# Interface edits in a minibinder against a predicted Bacillota nucleotidyltransferase

The target was a predicted nucleotidyltransferase from Bacillota.

Target sequence: MCRKSEFNIIIEQMKKIYEKAFGENLVRIFLYGSYARGDYNEFSDIDLAAIAKGDRITLQKILEEVWDEAADLGLEYDTIISPTVIPFDEFERYKEILPYYRNIEAEGVVISA

Starting binder sequence: NKKVFTYEEAKARRLLRMSLYYLEKALERHRKKPNPDQDLIREAEELLAISDEDIDNMSNEEVDRLFRRSMNLSREMMRQ

Backbone model:
């Protein structure tokens, strides 16, 4: 579990990692889950979802680099970081239909620009 | 084979799996240090031998204990 000051550092670093990985295709980054709701505990991970332009297969391949960098960051701050990516077209199409996407829309906090 | 977990049970097991991924990375880094701690390496290798089947079959309390042990060990390896 991390302190609040460390949480802010993690968020800023993850924004940079996502921006580097997805570049101009990056649309939005959500913080969701217990950290967004405020009910996290010592076992909670930090849940992040990037919305990005591109097909799912290409985006998932790029996400592997994000996973690797996030793991290094999480090791440094003793906190599990769980980054994912959602294709923009799929998110827009299903955000009021699929429970996972609805949850991100309902409780998610936009952390990108 | 047909284990059904509650949301919380599944999440705890996912977190344990993620912590073992972190431990694998920490071990890799530790081995490259000028004077690696062989006791930490042995402990990490013991934890990394835990299979997915083992994780599915262990008690929730054991999952939580191993998660904490795995993260503590990673922290020790990164600090050394």
């Amino acid at each position: 579990m991390c302190r609040k000051s460390e949480f802010n550092i993690i968020i800023e670093q993850m924004k940079k990692i996502y921006e580097k990985a997805f570049g101009e295709n990056l649309v939005r980054i959500f913080l969701y889950g217990s950290y967004a709701r405020g009910d996290y505990n010592e076992f909670s991970d930090i849940d992040l979802a990037a919305i990005a332009k591109g097909d799912r297969i290409t985006l998932q391949k790029i996400l592997e680099e994000v996973w690797d960098e996030a793991a290094d960051l999480g090791l440094e701050y003793d906190t599990i970081i769980s980054p994912t990516v959602i294709p923009f077209d799929e998110f827009e199409r299903y955000k009021e239909i699929l429970p996972y996407y609805r949850n991100i829309e309902a409780e998610g906090v936009v952390i990108s620009a | 084979n047909k284990k059904v977990f509650t949301y919380e049970e599944a999440k705890a097991r996912r977190l344990l799996r993620m912590s073992l991924y972190y431990l694998e990375k920490a071990l890799e880094r530790h081995r490259k240090k000028p004077n690696p701690d062989q006791d930490l390496i042995r402990e990490a290798e013991e934890l990394l031998a835990i299979s997915d089947e083992d994780i599915d079959n262990m008690s929730n309390e054991e999952v939580d204990r191993l998660f904490r042990r795995s993260m503590n060990l990673s922290r020790e390896m990164m600090r050394q």

None of these binders was made or assayed; all structures and binding effects are computed predictions.

## Candidate 1: Y21→E

The edit Y21→E replaced a tyrosine on binder helix 1 that rested against target A71. The candidate came out behind its parent, the starting design, in the prediction. E21 still reached A71 but brought a negative charge close to target D68, making repulsion a likely cause. Binder R14 also lost its salt bridge to target D45.

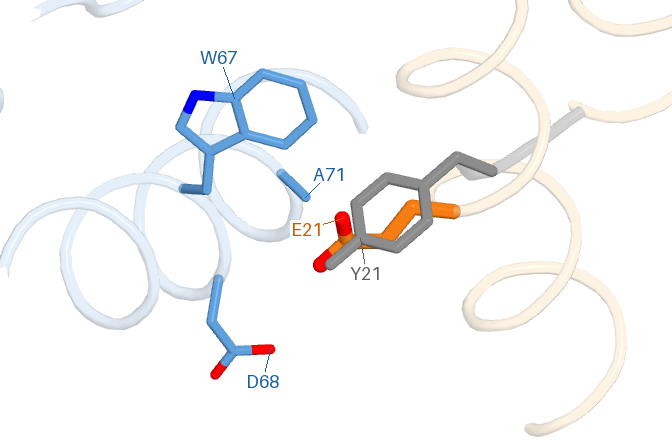
Y21→E, with the old side chain in gray, the new one in orange, and target W67, D68 and A71 in blue. In every panel, a dashed line is a polar contact in that particular model; only those that persist from model to model count as bonds in the text.

## Candidate 2: R75→Q

On binder helix 4, R75→Q removed an arginine that formed a salt bridge with target D78. The predicted effect was strongly negative. No reliable binding pose emerged, suggesting that the charge pair, which neutral glutamine cannot supply, helped anchor this helix.

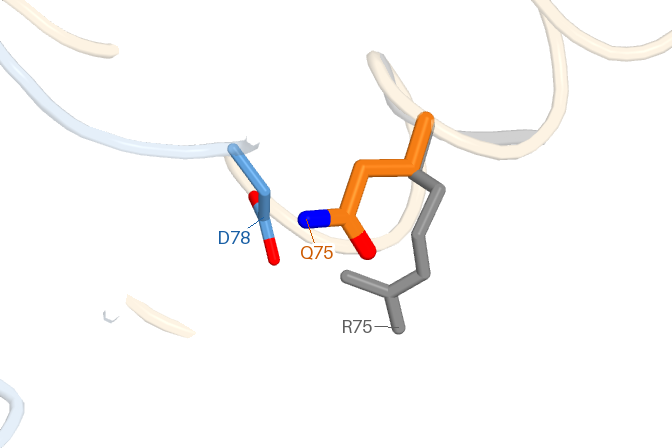
R75→Q overlaid on the parent's pose, beside target D78.

## Candidate 3: M18→I

M18→I changed a helix 1 methionine that lay against target I80. This candidate outperformed the parent in silico and took its place. I18 touched target W67 as well as I80. A shorter, β-branched side chain has fewer conformations than methionine and may have fitted this hydrophobic patch more snugly.

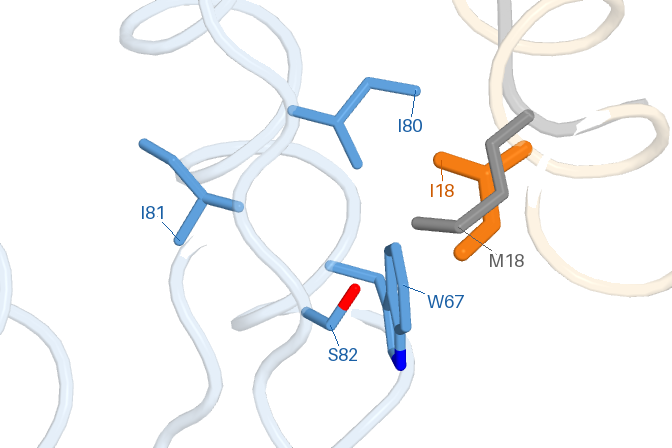
M18→I among target W67, I80, I81 and S82.

## Candidate 4: I18→M/N60→D/S70→A

These edits restored methionine where binder I18 met target W67 and I80, and changed N60 and S70, helix 4 residues without stable target contacts. The result was a poorer predicted binder. D60 and A70 likewise found no partner, while M18 touched both W67 and I80. Isoleucine's earlier advantage thus probably involved shape more than simply reaching W67, although the other edits may have contributed here.

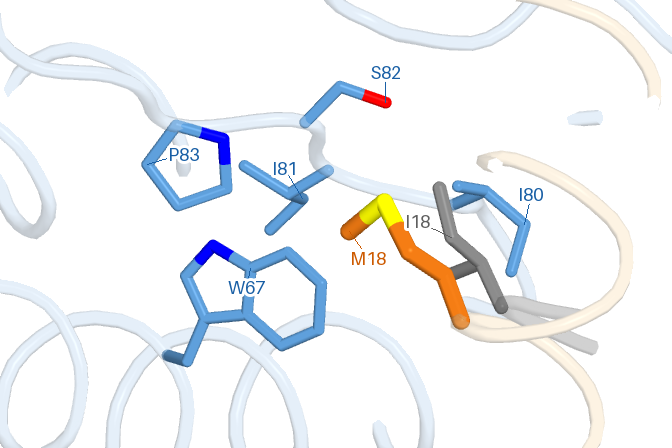
I18→M with target W67 and I80 through P83.

## Candidate 5: Y22→N

Y22→N removed a helix 1 tyrosine that nestled among target A71, G74, L75 and I80 and hydrogen-bonded to the backbone of I81. The candidate was expected to be a much weaker binder. Of those partners, N22 retained only A71, and binder I18 also parted from target I80. Asparagine was probably too short and polar to cover the nonpolar surface and reach the backbone.

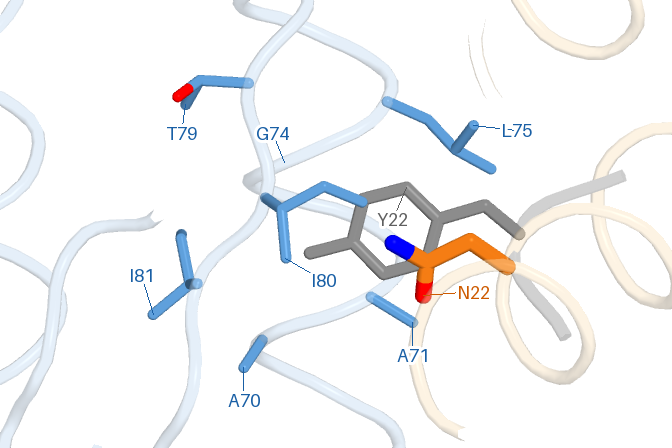
Y22→N with target residues including A71, G74, L75, I80 and I81.

## Candidate 6: R14→Y/A26→Y/R75→Y

Tyrosines replaced binder R14, which paired with target D45 and hydrogen-bonded to S82; A26, which touched target L75; and R75, the partner of target D78. The combination fell far behind in the prediction and could not be placed reliably on the target. Losing R75 may have sufficed, as in candidate 2, but the separate effects were unresolved.

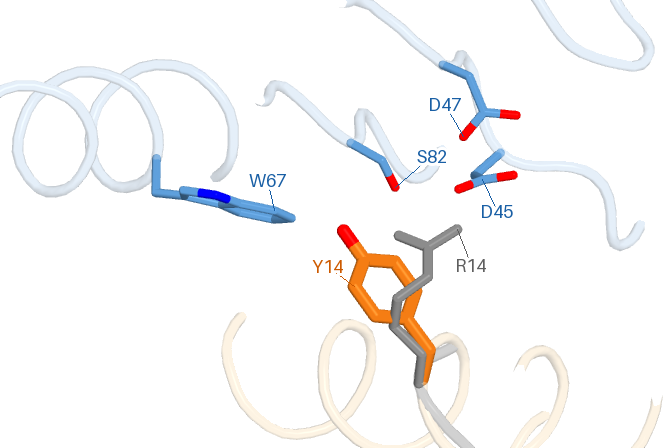
R14→Y overlaid on the parent's pose, with target D45, D47, W67 and S82.

## Candidate 7: I18→M/R29→N/M71→I

Before these edits, binder I18 contacted target W67 and I80, R29 on helix 1 formed a salt bridge with target D72, and M71 on helix 4 leaned on target I80. The candidate underperformed by a wide margin in silico. N29 had no lasting contact, whereas M18 kept both partners and I71 touched target F43 and I80. The bridge from binder R14 to target D45 also disappeared. Lost charge pairs may have compounded the cost of methionine at 18, though no edit was isolated.

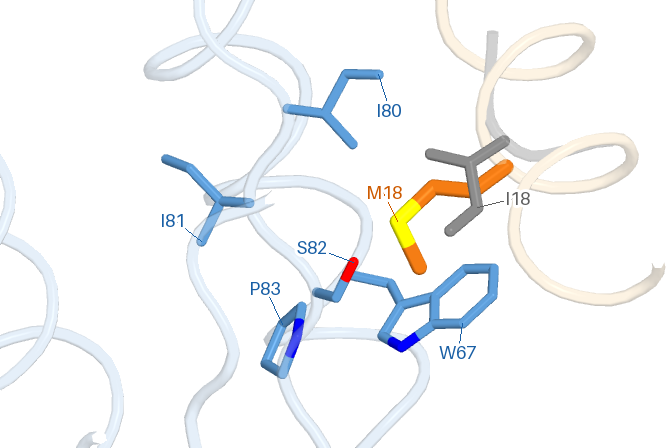
I18→M beside target W67, I80, I81, S82 and P83.

## Candidate 8: Y21→N/R29→K

Y21→N/R29→K altered the binder ring lying on target A71 and the arginine paired with target D72. The predicted effect was roughly neutral, and the parent was kept. N21 only grazed target W67 and A71, and K29 scarcely reached D72. Neither original side chain seemed indispensable, although new contacts, including a salt bridge from binder K11 to target D47, may have offset the losses.

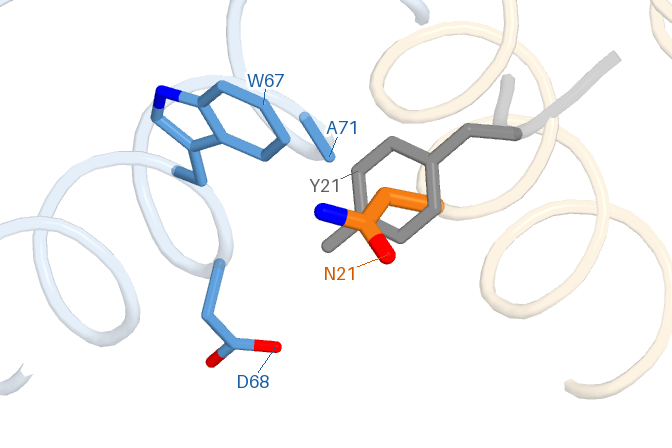
Y21→N near target W67, D68 and A71.

## Candidate 9: R75→L

R75→L put leucine in place of the binder arginine that lay along target D78 and paired with its charge. This was a far poorer predicted binder, with no dependable pose. Since neither a polar nor a hydrophobic neutral residue could substitute, arginine's charge and reach were probably what mattered.

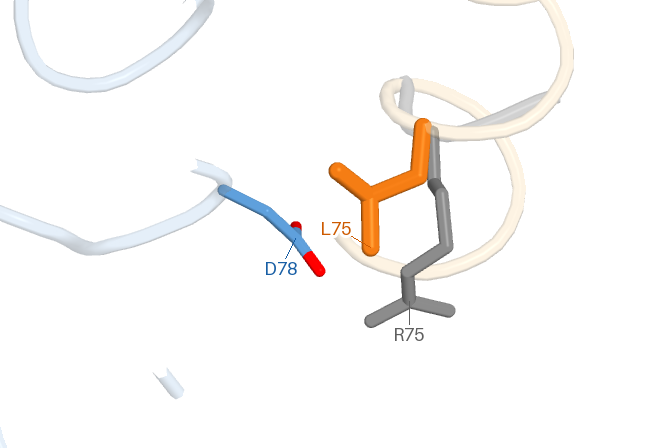
R75→L overlaid on the parent's pose, next to target D78.

## Candidate 10: A26→F

A26→F enlarged a helix 1 alanine that sat against target L75. In the prediction, the candidate came out behind. The binder shifted, with F26 meeting target A71 instead. Binder Y21 lost A71 and I18 lost target I80, while binder Y7 reached target Y32, Y100 and N103. The ring probably lacked room beside L75 and displaced the helix.

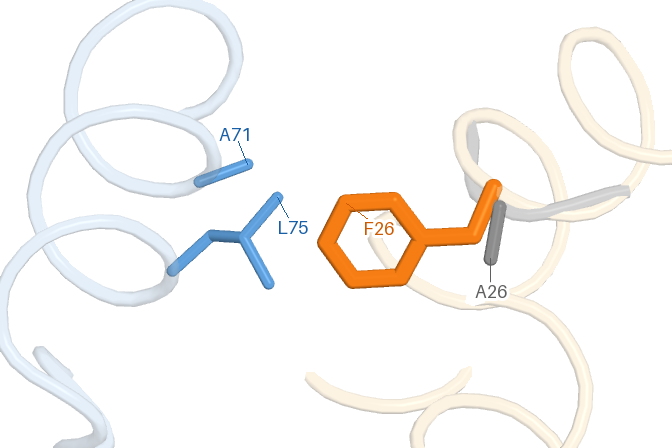
A26→F with target A71 and L75, the parent superimposed on the new pose.

## Candidate 11: R14→Y/F67→I/S74→F

These edits replaced binder R14, which engaged target D45 and S82, and two helix 4 residues: F67, against target F43 and I80, and S74, at the edge of target L75. The predicted effect was negative. In a shifted pose, Y14 met target Y100 and F74 met L75, but I67 had no persistent partner. Binder I18, Y21 and Y22 all lost contacts, so the new aromatic packing apparently did not repay the disturbance to helix 1.

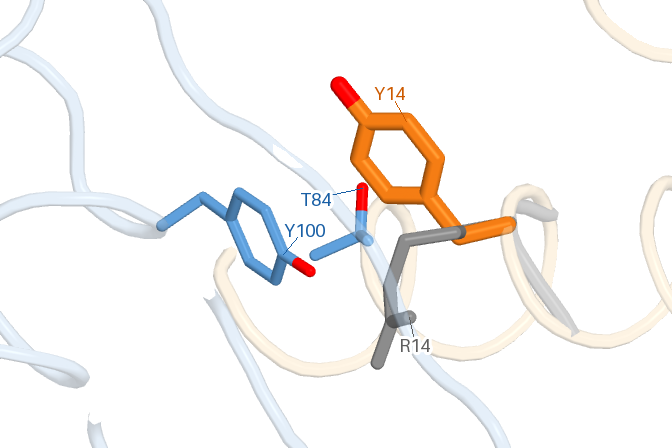
R14→Y with target T84 and Y100, the parent superimposed on the new pose.

## Candidate 12: Y22→S/R75→Y

Y22→S/R75→Y removed both the binder tyrosine spanning target A71, G74, L75, I80 and I81 and the salt bridge to target D78. The candidate greatly underperformed in silico. Its placement was too uncertain to assign contacts, but the result agreed with the single edits at these positions: serine presumably could not fill the ring's space, nor tyrosine supply the charge.

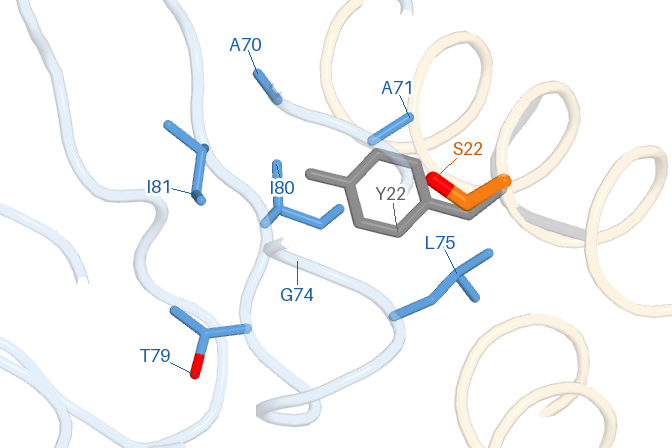
Y22→S overlaid on the parent's pose, with target residues including A71, G74, L75 and I80.

## Candidate 13: L15→R/M78→V

The edited binder residues were L15 on helix 1, which touched target D45 and I80, and M78 on helix 4, which touched target L75. A much weaker binder was predicted. R15 merely brushed I80, V78 hardly reached L75, and binder R14 lost its bridge to D45. Thinner hydrophobic packing at either site could explain the decline; the new arginine formed no salt bridge in exchange.

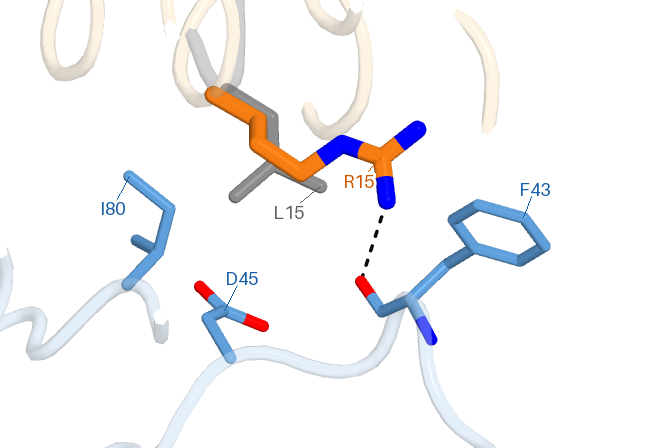
L15→R with target F43, D45 and I80.

## Candidate 14: I18→T/E28→K

On helix 1, these edits changed I18, in contact with target W67 and I80, and E28, which had no regular partner. The candidate came out ahead in the prediction and became the parent. T18 kept the same partners and K28 gained none, so the contacts did not explain the improvement. Threonine preserved β-branching, and the charge reversal may have suited the acidic target surface at a distance, but neither edit was tried alone.

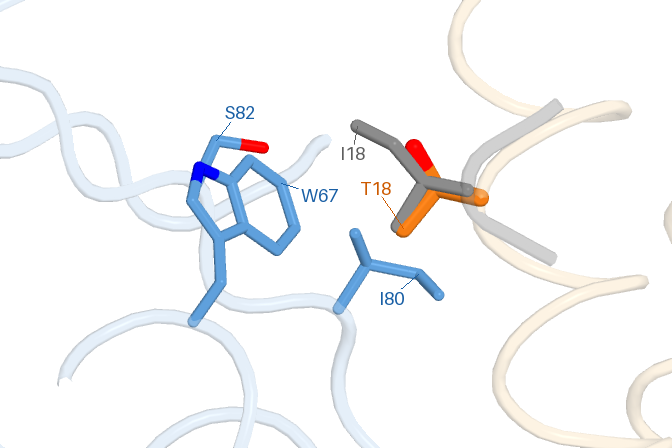
I18→T with target W67, I80 and S82.

## Candidate 15: A26→M/R29→H/D64→W

These edits affected binder A26, adjoining target L75; R29, paired with target D72; and D64, resting on target F43. The predicted effect was large and negative, and no trustworthy complex was obtained. Crowding at 26, as proposed for phenylalanine, was a possible cause, as were the loss of charge at 29 and the bulk of tryptophan at 64.

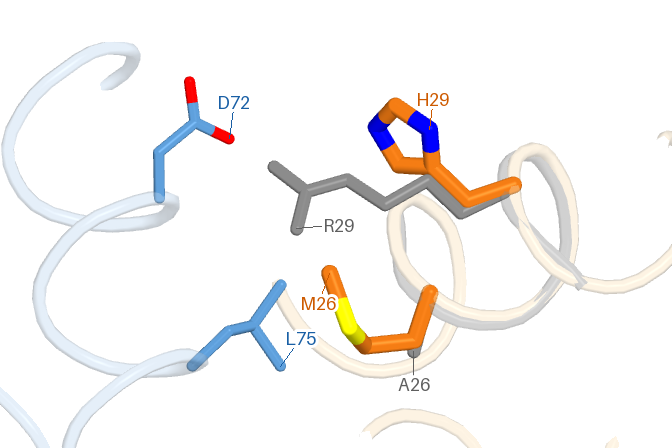
A26→M/R29→H overlaid on the parent's pose, with target D72 and L75.

## Candidate 16: Y7→F

Y7→F removed the hydroxyl from a helix 1 tyrosine that made no consistent target contact in the parent. The two designs were about level in silico, and the edit was not carried forward. F7 also lacked a steady partner, suggesting that the hydroxyl contributed little in this pose.

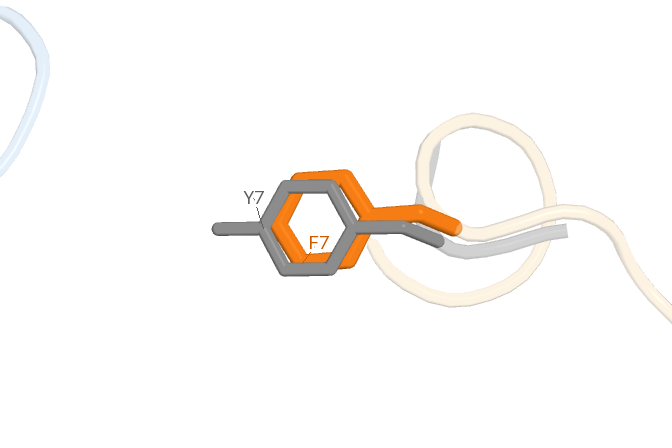
Y7→F, with no target residue near enough to be drawn.

## Candidate 17: T18→I/Y21→V/E24→R

These helix 1 edits changed T18, against target W67 and I80; Y21, against target A71; and E24, which had no stable contact. The candidate was a better predicted binder and was adopted. I18 now met target W67 and S82, V21 met W67 and A71, and R24 remained unpaired. Binder R14 gained contacts with W67 and S82, and Y7 with target Y100, while binder L15, F67 and R68 lost target I80, F43 and E42, respectively. Closer packing around W67 and a more positive binder surface may both have helped, but their shares could not be separated.

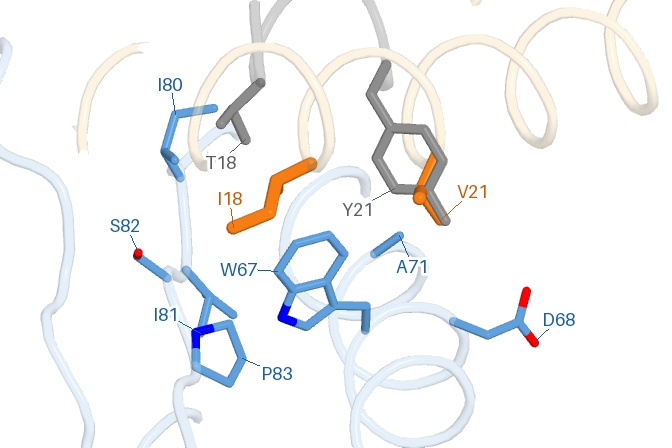
T18→I/Y21→V with target W67, D68, A71 and I80 through P83.

## Final design

Candidate 17 was the best design overall and far outperformed the starting binder in silico, differing from it by M18→I/Y21→V/E24→R/E28→K.

Final binder sequence: NKKVFTYEEAKARRLLRISLVYLRKALKRHRKKPNPDQDLIREAEELLAISDEDIDNMSNEEVDRLFRRSMNLSREMMRQ

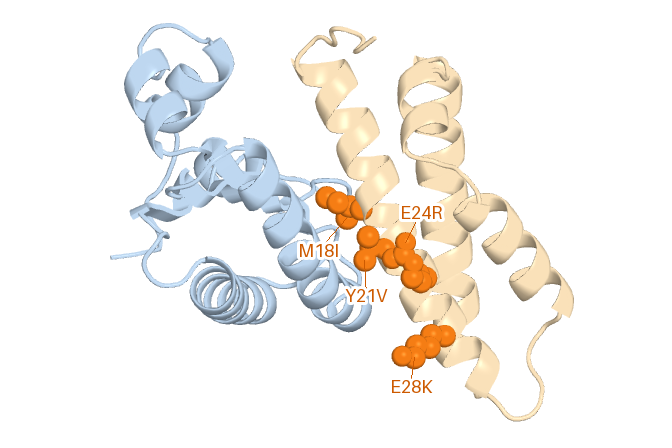
The final complex, with the target in pale blue, the binder in pale orange and side chains that differ from the start as orange spheres.

## What the predictions favored

The predictions favored a hydrophobic center flanked by positive charges. The clearest requirements were a tyrosine at binder position 22, covering target A71, G74, L75 and I80 and hydrogen-bonding to the T79 and I81 backbone, and an arginine at 75, paired with target D78.

Around target W67, compact β-branched residues were favored: isoleucine over methionine at binder position 18, with threonine there and valine at 21 succeeding in combinations. Binder R14 and R17 also lay against this ring. Nonpolar binder residues completed the packing, with L15 on target D45, F67 and M71 on target I80, and M78 on target L75, although these were edited only in groups.

The acidic rim suited basic side chains: binder K11 paired with target D45 and D47, K25 with D68 and D72, and R29 with D72. Replacing glutamates with basic residues at binder positions 24 and 28 accompanied predicted gains without direct contact.

The predictions argued against an acid at binder position 21, a small polar residue at 22, bulk at 26 and a neutral residue at 75. Added aromatic contacts brought no predicted benefit when they came with a shifted pose.